# Side-chain replacements in a nanobody designed against a PadR family regulator

The nanobody (VHH) covers a surface formed by two helices, a short loop and neighbouring strands of a PadR family transcriptional regulator from Bacillaceae. The loop is acidic, while the helices present nonpolar side chains among polar and charged ones. All structures and binding outcomes described here come from computation, and none has been measured.

Target sequence: MDRELLKGSIEILLLSLLVEGDCYGYEMTKKLRILSEDAYHMNEGTLYPALKRLENKECVTSYWSQQPDGTRRKYYSITETGHKLLSEKLKNWKQINELIDRTLGGLA

Starting nanobody: QLQLVESGGGLVQAGGSMRLSCAASGTGHIGYYGWHRQAPGKQRELVAKIIWDVTFYDDSVKGRFTISRDNTKNTVYLQMNSLKVEDTAVYYCAARLSLPGSRIYWGQGTQVTVSS

Predicted structure:
Amino acid sequence: MDRELLKGSIEILLLSLLVEGDCYGYEMTKKLRILSEDAYHMNEGTLYPALKRLENKECVTSYWSQQPDGTRRKYYSITETGHKLLSEKLKNWKQINELIDRTLGGLA
Amino acid sequence: QLQLVESGGGLVQAGGSMRLSCAASGTGHIGYYGWHRQAPGKQRELVAKIIWDVTFYDDSVKGRFTISRDNTKNTVYLQMNSLKVEDTAVYYCAARLSLPGSRIYWGQGTQVTVSS
């Protein structure tokens, strides 16, 4: 997966994971790896600064949760502002995809 | 807490249409609805979801199914057209409040059977 192509979509990826349920950091990178069929491995140097930016925008909040194995994990939860931001970004992505389709001759 | 009750399932012939409804009761604004389905012996799979007003569909149902929501009734719908035998499954409604920390809530499911 081309990391430069995905750079502008990091917030969309993280919010889209969180809209389906709260996640901790490693869980998010694991889900992205699985969903991309091992083509995308987001590192911690990309993940946590992006989560911090989303938190600063009030699009996510975080909390600590104790796991069955006794460890504590920091979970991230999408907020109402985060849902709105995700919706706006997804609309923009759909518009871009439609433009690309027309440029390629409107396949199917 | 959020309670979800599906309705509208039943028996329909291939090529037919059916509309599922899922009424949500409880407090809070719902930011996410999803429709999932589970055929016998298979894993539950996403069919369609709506995040605020943006819709997404599994490729197997694109052009045939439409998800929509009515916020005044706290209800999500799944309009299913051009039904195929492979659409036979138990259909589950899912929803999540916009409030942080909310979990996904699930309905009890409604059976959809498509006969040839």
């Amino acid at each position: 997966m081309d990391r430069e192509l995905l750079k502008g979509s990091i917030e969309i990826l993280l919010l889209s994971l969180l809209v389906e349920g709260d996640c901790y950091g490693y869980e998010m990178t694991k889900k992205l790896r699985i969903l991309s069929e091992d083509a995308y491995h987001m590192n911690e140097g990309t993940l946590y600064p992006a989560l911090k930016r989303l938190e600063n925008k009030e699009c996510v909040t975080s909390y600590w949760s104790q796991q069955p194995d006794g460890t504590r994990r920091k979970y991230y939860s999408i907020t109402e502002t985060g849902h709105k931001l995700l919706s706006e970004k997804l609309k923009n992505w759909k518009q871009i995809n439609e433009l690309i389709d027309r440029t390629l001759g409107g396949l199917a | 807490q959020l309670q979800l009750v599906e309705s509208g399932g039943g028996l329909v012939q291939a090529g037919g249409s059916m509309r599922l409804s899922c009424a949500a009761s409880g407090t809070g604004h719902i930011g996410y609805y999803g429709w999932h389905r589970q055929a016998p012996g298979k894993q539950r799979e996403l069919v369609a979801k709506i995040i605020w007003d943006v819709t997404f569909y599994d490729d197997s149902v694109k052009g045939r199914f439409t998800i929509s929501r009515d916020n005044t009734k706290n209800t999500v719908y799944l309009q299913m057209n051009s039904l195929k035998v492979e659409d036979t499954a138990v259909y589950y409604c899912a929803a999540r409040l916009s409030l942080p920390g909310s979990r996904i809530y699930w309905g009890q499911g409604t059976q959809v059977t498509v006969s040839s």

Residues are numbered sequentially along each chain, not by an antibody scheme. Each step makes replacements in the working design, the best nanobody up to that point, and is judged against it.

Step 1. G31S in CDR1 is combined with V54Y in CDR2. G31 only grazes target H83, while V54 rests against target S87, L90, K91 and K94. In this variant, predicted recognition of the target is better, and both replacements are carried forward. S31 packs against H83, and Y54 covers S87, L90 and K91. Binder H29 gains contact with target E80, and binder Y32 and R96 with target E20, while binder positions 54 to 56 let go of K94 and F56 also leaves L90. Fuller packing may explain the gain, but neither replacement can be credited alone.

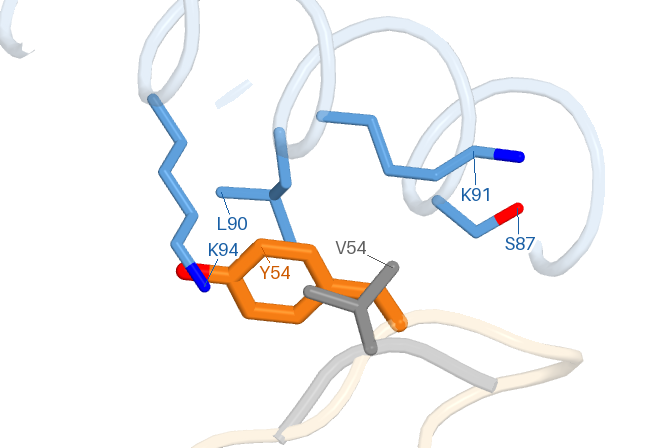
V54Y beside target S87, L90, K91 and K94, with the old side chain in gray, the new one in orange and target residues in blue. Dashes in these pictures mark polar contacts in a single prediction; the text counts only contacts that most of the models share.

Step 2. L99I and G101T both alter CDR3. L99 brushes target S77, and the G101 backbone hydrogen-bonds to target D22 and Y63. With this pair on the binder, predicted affinity decreases sharply, and the working design is retained. The variant cannot be placed on the target with confidence. Both new side chains branch close to the backbone and may distort the loop, although their effects are not separated.

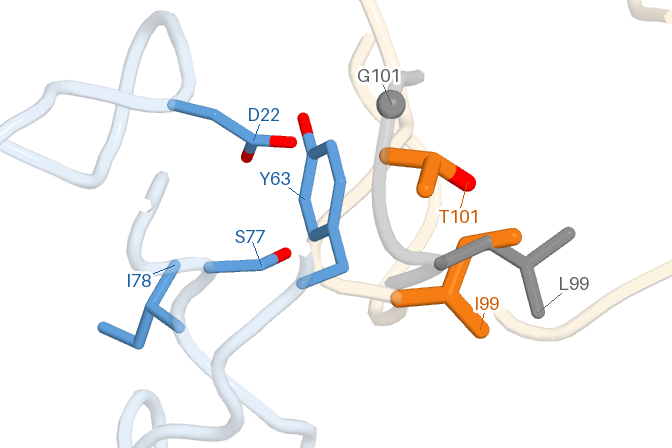
G101T and L99I, laid onto the earlier design's pose, with target D22, Y63, S77 and I78.

Step 3. D53E and R96K each preserve a charge. D53 forms a hydrogen bond with target S87 and a salt bridge with K91. R96 hydrogen-bonds to the backbone of target L18 and V19, lies against E20 and G21, and pairs with D22. The variant's affinity is expected to sink far below that of the working design, and the pair is dropped. No reliable pose emerges. Lysine may be unable to reproduce arginine's spread of hydrogen bonds, and glutamate may overreach the partners of aspartate.

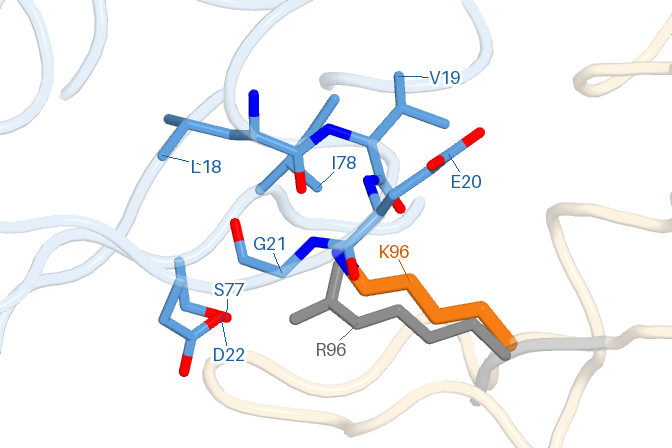
R96K, laid onto the earlier design's pose, with target L18 to D22, S77 and I78.

Step 4. S31N and Y32F change adjacent CDR1 residues. S31 touches target H83, while Y32 lies against target V19 and E20 and hydrogen-bonds to the latter. Modelled recognition of the target is much poorer in this variant, which is set aside. Its binding geometry is unresolved. Phenylalanine lacks the hydroxyl that can bond to E20, and asparagine may crowd H83, so either could be responsible.

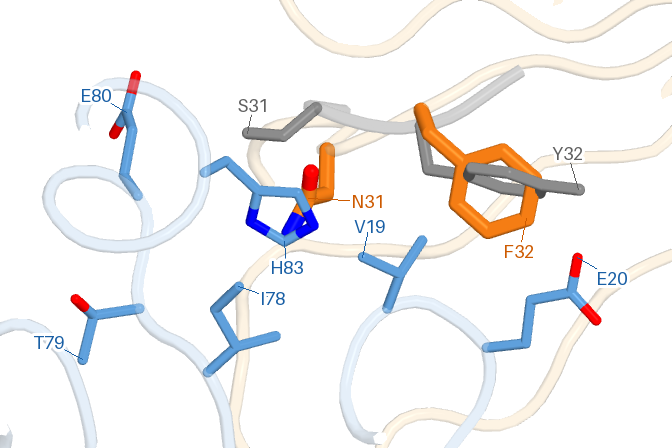
S31N and Y32F, laid onto the earlier design's pose, near target V19, E20, E80 and H83.

Step 5. Y54A substitutes a methyl group for the side chain that covers target S87, L90 and K91. With alanine here, computed affinity falls steeply relative to the working design, so tyrosine stays. No dependable complex is obtained. Alanine is probably too short to reach L90 and the nonpolar stem of K91, which both valine and tyrosine contact.

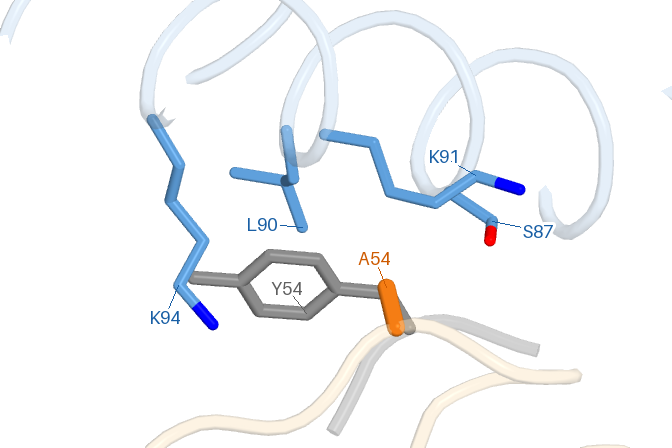
Y54A with target S87, L90, K91 and K94.

Step 6. D53Y puts an aromatic ring in place of the aspartate that bonds to target S87 and K91. The variant's predicted affinity drops far below that of the working design, and D53 is kept. The pose is uncertain. Tyrosine removes the charge that complements K91 and adds bulk, suggesting that a compact acidic group suits this part of the helix.

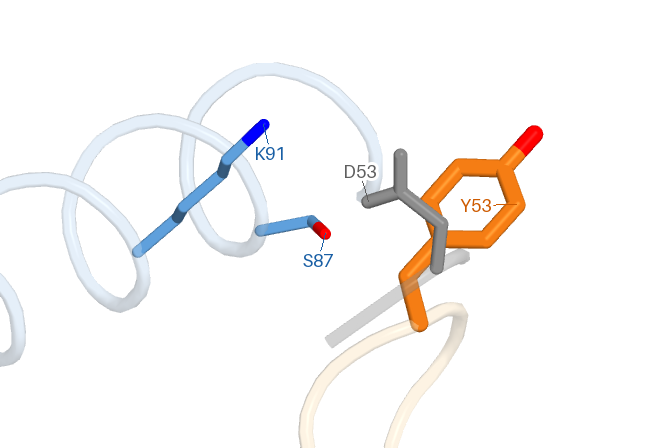
D53Y with target S87 and K91.

Step 7. R96T and I104R move an arginine along CDR3. R96 spans target L18 to D22, and I104 leans on target E20. In this variant, recognition is predicted to be far poorer, and neither replacement is adopted. No trustworthy arrangement of the two chains is found. An arginine at 104 apparently cannot stand in for one at 96, although it may also do harm of its own.

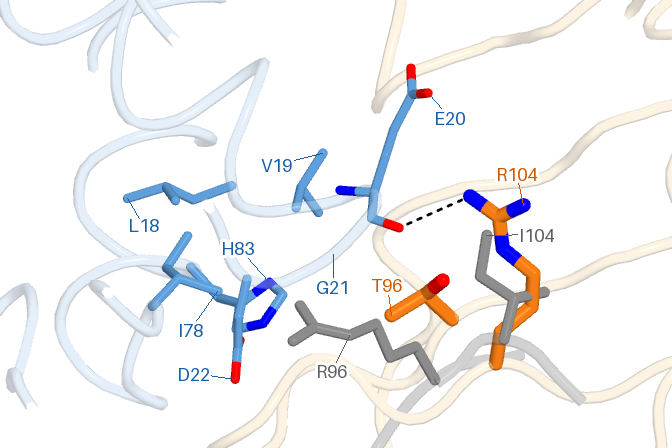
R96T and I104R with target L18 to D22, I78 and H83.

Step 8. S98N introduces an amide at a CDR3 position where serine sits against target E80. With S98N on the binder, predicted affinity increases, and the variant becomes the working design. N98 makes only glancing contact with target E80 and H83, and binder H29 loses its contact with E80. These contacts do not explain the improvement.

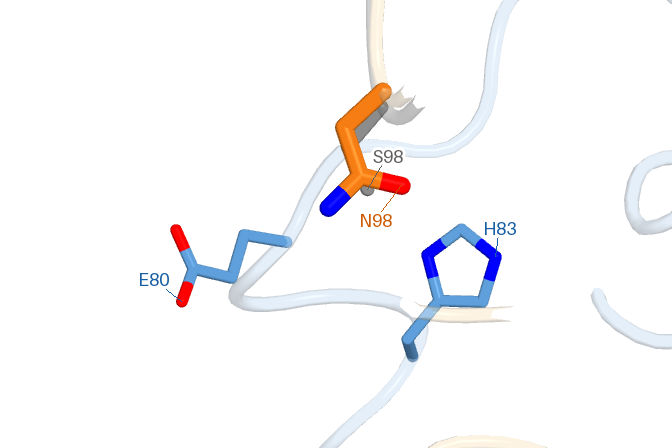
S98N with target E80 and H83.

Step 9. N98S is paired with G101Y. N98 lightly touches target E80 and H83, and the G101 backbone bonds to target D22 and Y63. The variant's modelled affinity sinks well below that of the working design, a large loss, and the pair is discarded. It has no well-defined pose. Because the earlier design with S98 and G101 does have one, suspicion falls mainly on the tyrosine, which may not fit where the loop runs close to the target.

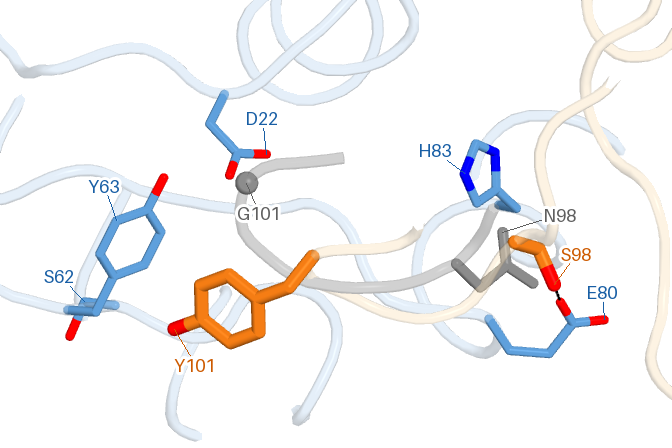
G101Y and N98S with target D22, Y63, E80 and H83.

Step 10. T55P changes a CDR2 residue that has no persistent contact with the target. Computed recognition is much poorer in the T55P variant, and threonine remains. Proline makes no lasting contact either, while binder S31 gains a hydrogen bond to target H83, and binder N98 engages target T79 and the E80 backbone. The added contacts do not account for the loss. Proline restricts the backbone and lacks an amide hydrogen, so it may strain CDR2.

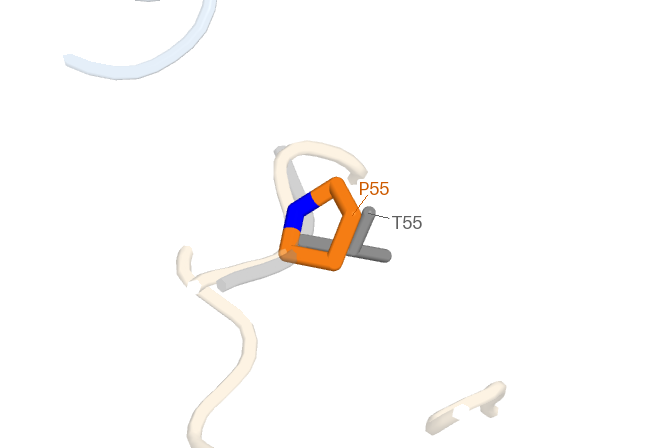
T55P, with no target residue close enough to be drawn.

Step 11. P100A replaces the CDR3 proline that lies against Y63 and S77 on the target's strands. With this replacement, predicted affinity decreases greatly relative to the working design, which keeps P100. The variant's position on the target is undetermined. The proline ring probably provides both a packing surface for Y63 and a rigid bend that orients binder G101.

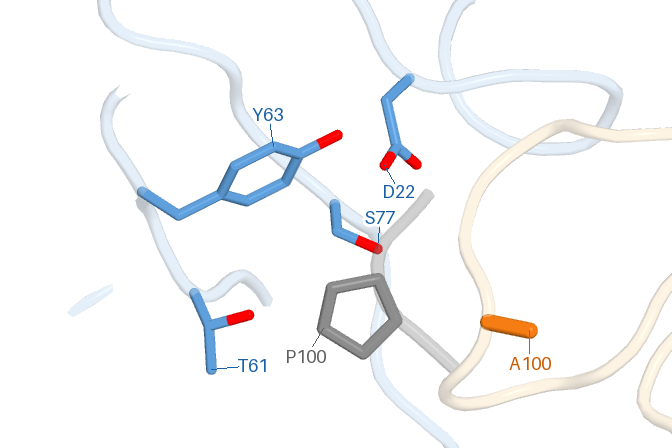
P100A, laid onto the earlier design's pose, with target D22, T61, Y63 and S77.

Step 12. G101I adds a branched side chain to the residue whose backbone bonds to target D22 and Y63. The variant's affinity is expected to fall far below that of the working design, and glycine is retained. No convincing pose results. Together with the threonine and tyrosine variants, this single replacement suggests that the position needs glycine's small size or its backbone freedom.

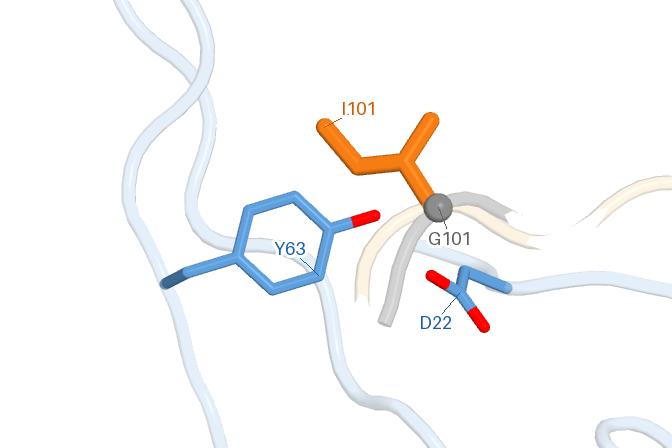
G101I, laid onto the earlier design's pose, with target D22 and Y63.

Step 13. F56L exchanges an aromatic CDR2 side chain, which has no stable target contact in the working design, for a smaller aliphatic one. In the F56L variant, predicted recognition is better, and leucine is carried forward. L56 likewise forms no regular contact, although binder N98 now settles against target E80. The benefit may be indirect, perhaps through the way CDR2 is supported, but the contacts do not establish a cause.

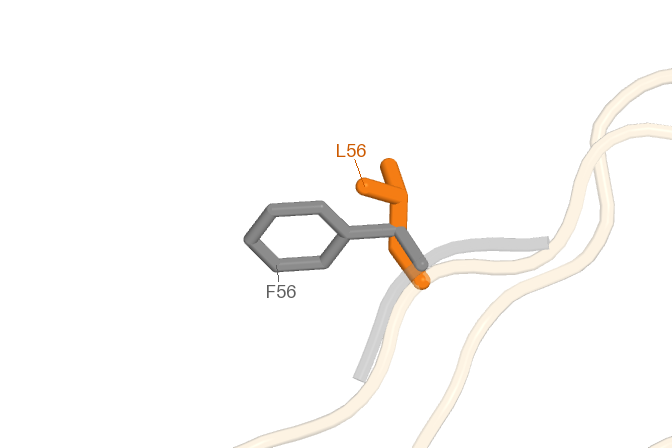
F56L, with no target residue near enough to be shown.

Step 14. Y54S is combined with I104L. Y54 covers target S87, L90 and K91, and its backbone now hydrogen-bonds to S87. I104 touches target E20. With both replacements on the binder, modelled affinity decreases steeply, and the working design stands. The complex cannot be modelled reliably. Serine probably leaves the helix uncovered, as inferred for alanine in step 5, though a contribution from I104L cannot be excluded.

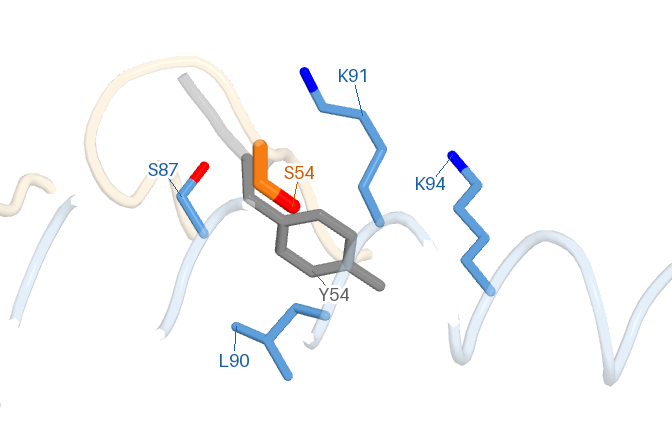
Y54S with target S87, L90, K91 and K94.

Step 15. R96L puts a nonpolar residue in place of the arginine that bonds to the target's L18 and V19 backbone, lies along E20 and G21, and pairs with D22. The variant's computed affinity sinks far below that of the working design, so arginine stays. L96 touches only target V19, and binder I104 loses its contact with target E20. Leucine offers neither charge nor side-chain hydrogen bonds. Given the lysine and threonine variants as well, the acidic loop appears to favor arginine's guanidinium group in particular.

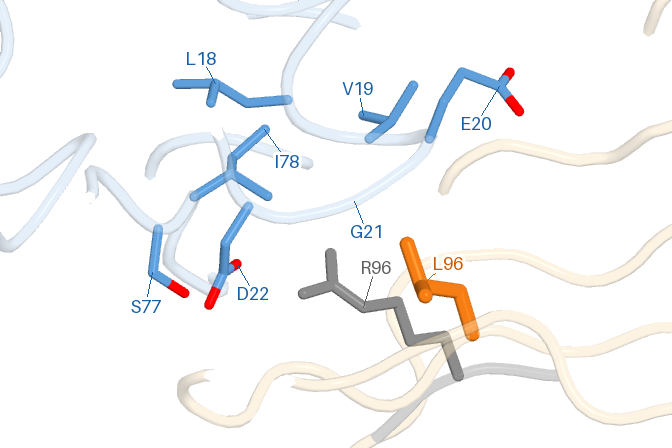
R96L with target L18 to D22, S77 and I78.

Step 16. I104V shortens by one carbon the side chain that leans on target E20. In the I104V variant, predicted recognition is essentially intact, and with no clear gain the working design keeps isoleucine. V104 still meets E20, suggesting that the extra carbon contributes little.

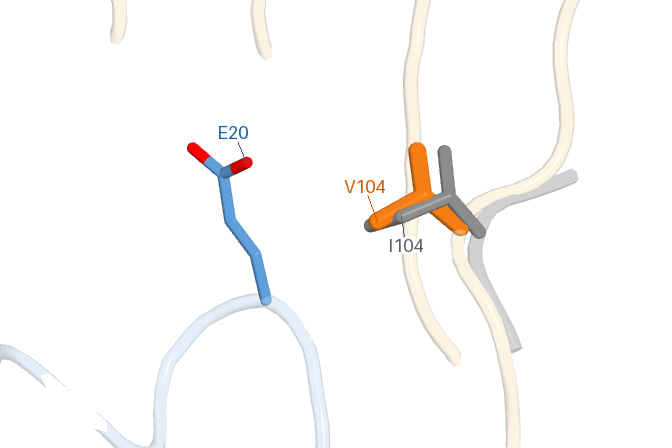
I104V with target E20.

Step 17. W52N replaces the CDR2 tryptophan that spreads across target E80, H83, K84 and S87. With W52N on the binder, predicted affinity decreases relative to the working design, and tryptophan is retained. N52 reaches only K84 and S87, and binder N98 no longer rests on E80. A small amide probably cannot cover successive helical turns as the broad indole ring does.

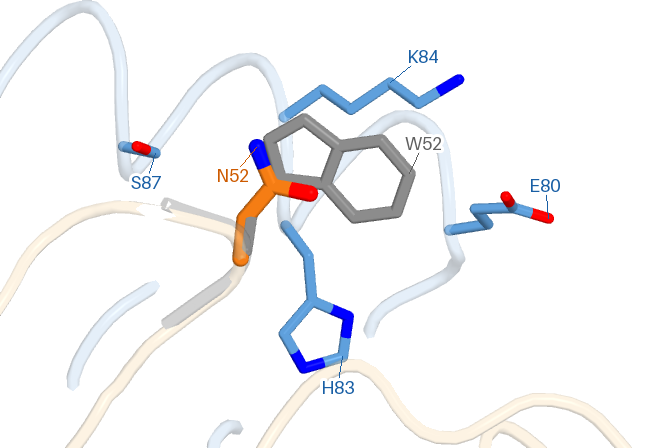
W52N with target E80, H83, K84 and S87.

Step 18. I51M changes the CDR2 residue that bridges target V19 and L86. The variant's affinity is expected to fall below that of the working design, which keeps I51. M51 contacts V19 but not L86. Binder Y54 loses its backbone hydrogen bond to target S87, and binder N98 its packing against target E80. Branched isoleucine seems to fit between the two helices better than the longer, more flexible methionine.

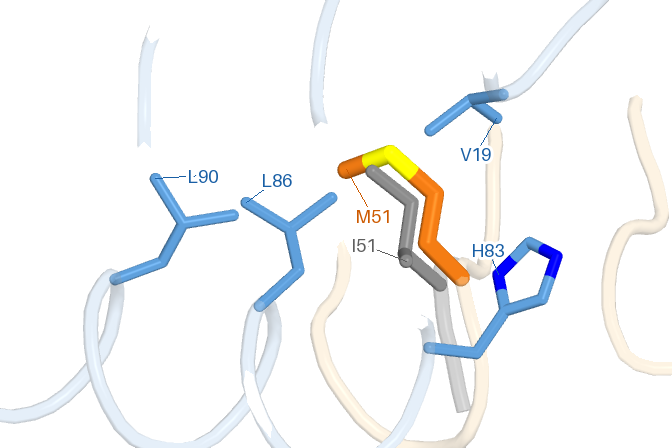
I51M with target V19, H83, L86 and L90.

The best design of the series is the one from step 13, carrying G31S, V54Y, F56L and S98N. Its predicted binding is far better than that of the starting nanobody, and its interface is modelled with confidence.

Final nanobody: QLQLVESGGGLVQAGGSMRLSCAASGTGHISYYGWHRQAPGKQRELVAKIIWDYTLYDDSVKGRFTISRDNTKNTVYLQMNSLKVEDTAVYYCAARLNLPGSRIYWGQGTQVTVSS

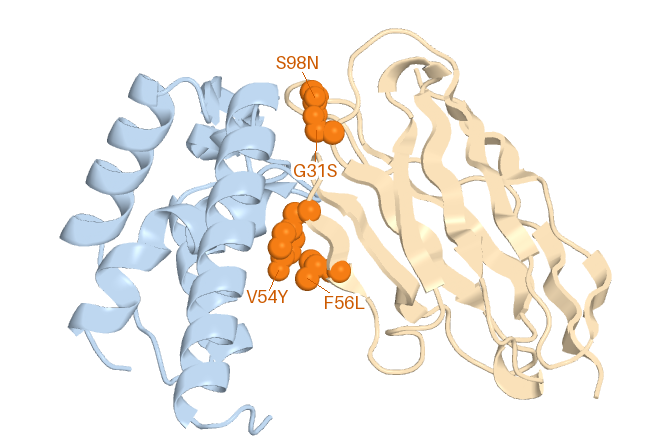
The whole final complex, with the target in pale blue, the binder in pale orange and the side chains that differ from the start as orange spheres.

At the target's acidic loop, the predictions favor an arginine at binder position 96, which both bonds to the backbone and pairs with D22. Target E20 receives a hydrogen bond from binder Y32 and a salt bridge from binder K49, although neither is tested in isolation. It also contacts binder position 104, where isoleucine and valine serve about equally. Beside target Y63, the favored binder residues are proline at 100 and glycine at 101.

Along the helices, the predictions favor a CDR2 with branched, nonpolar I51 between target V19 and L86, broad aromatic W52 over target E80 to S87, and short acidic D53 beside target K91. Binder position 54 does best with a substantial side chain, such as tyrosine, over target L90. Binder N98 and L56 are also preferred, for reasons the contacts leave open, while S31 is supported only in combination with Y54. The predictions argue against removing the charge at binder position 53 or 96, shrinking 52 or 54, placing methionine at 51 or proline at 55, opening the proline ring at 100, and adding a side chain at 101.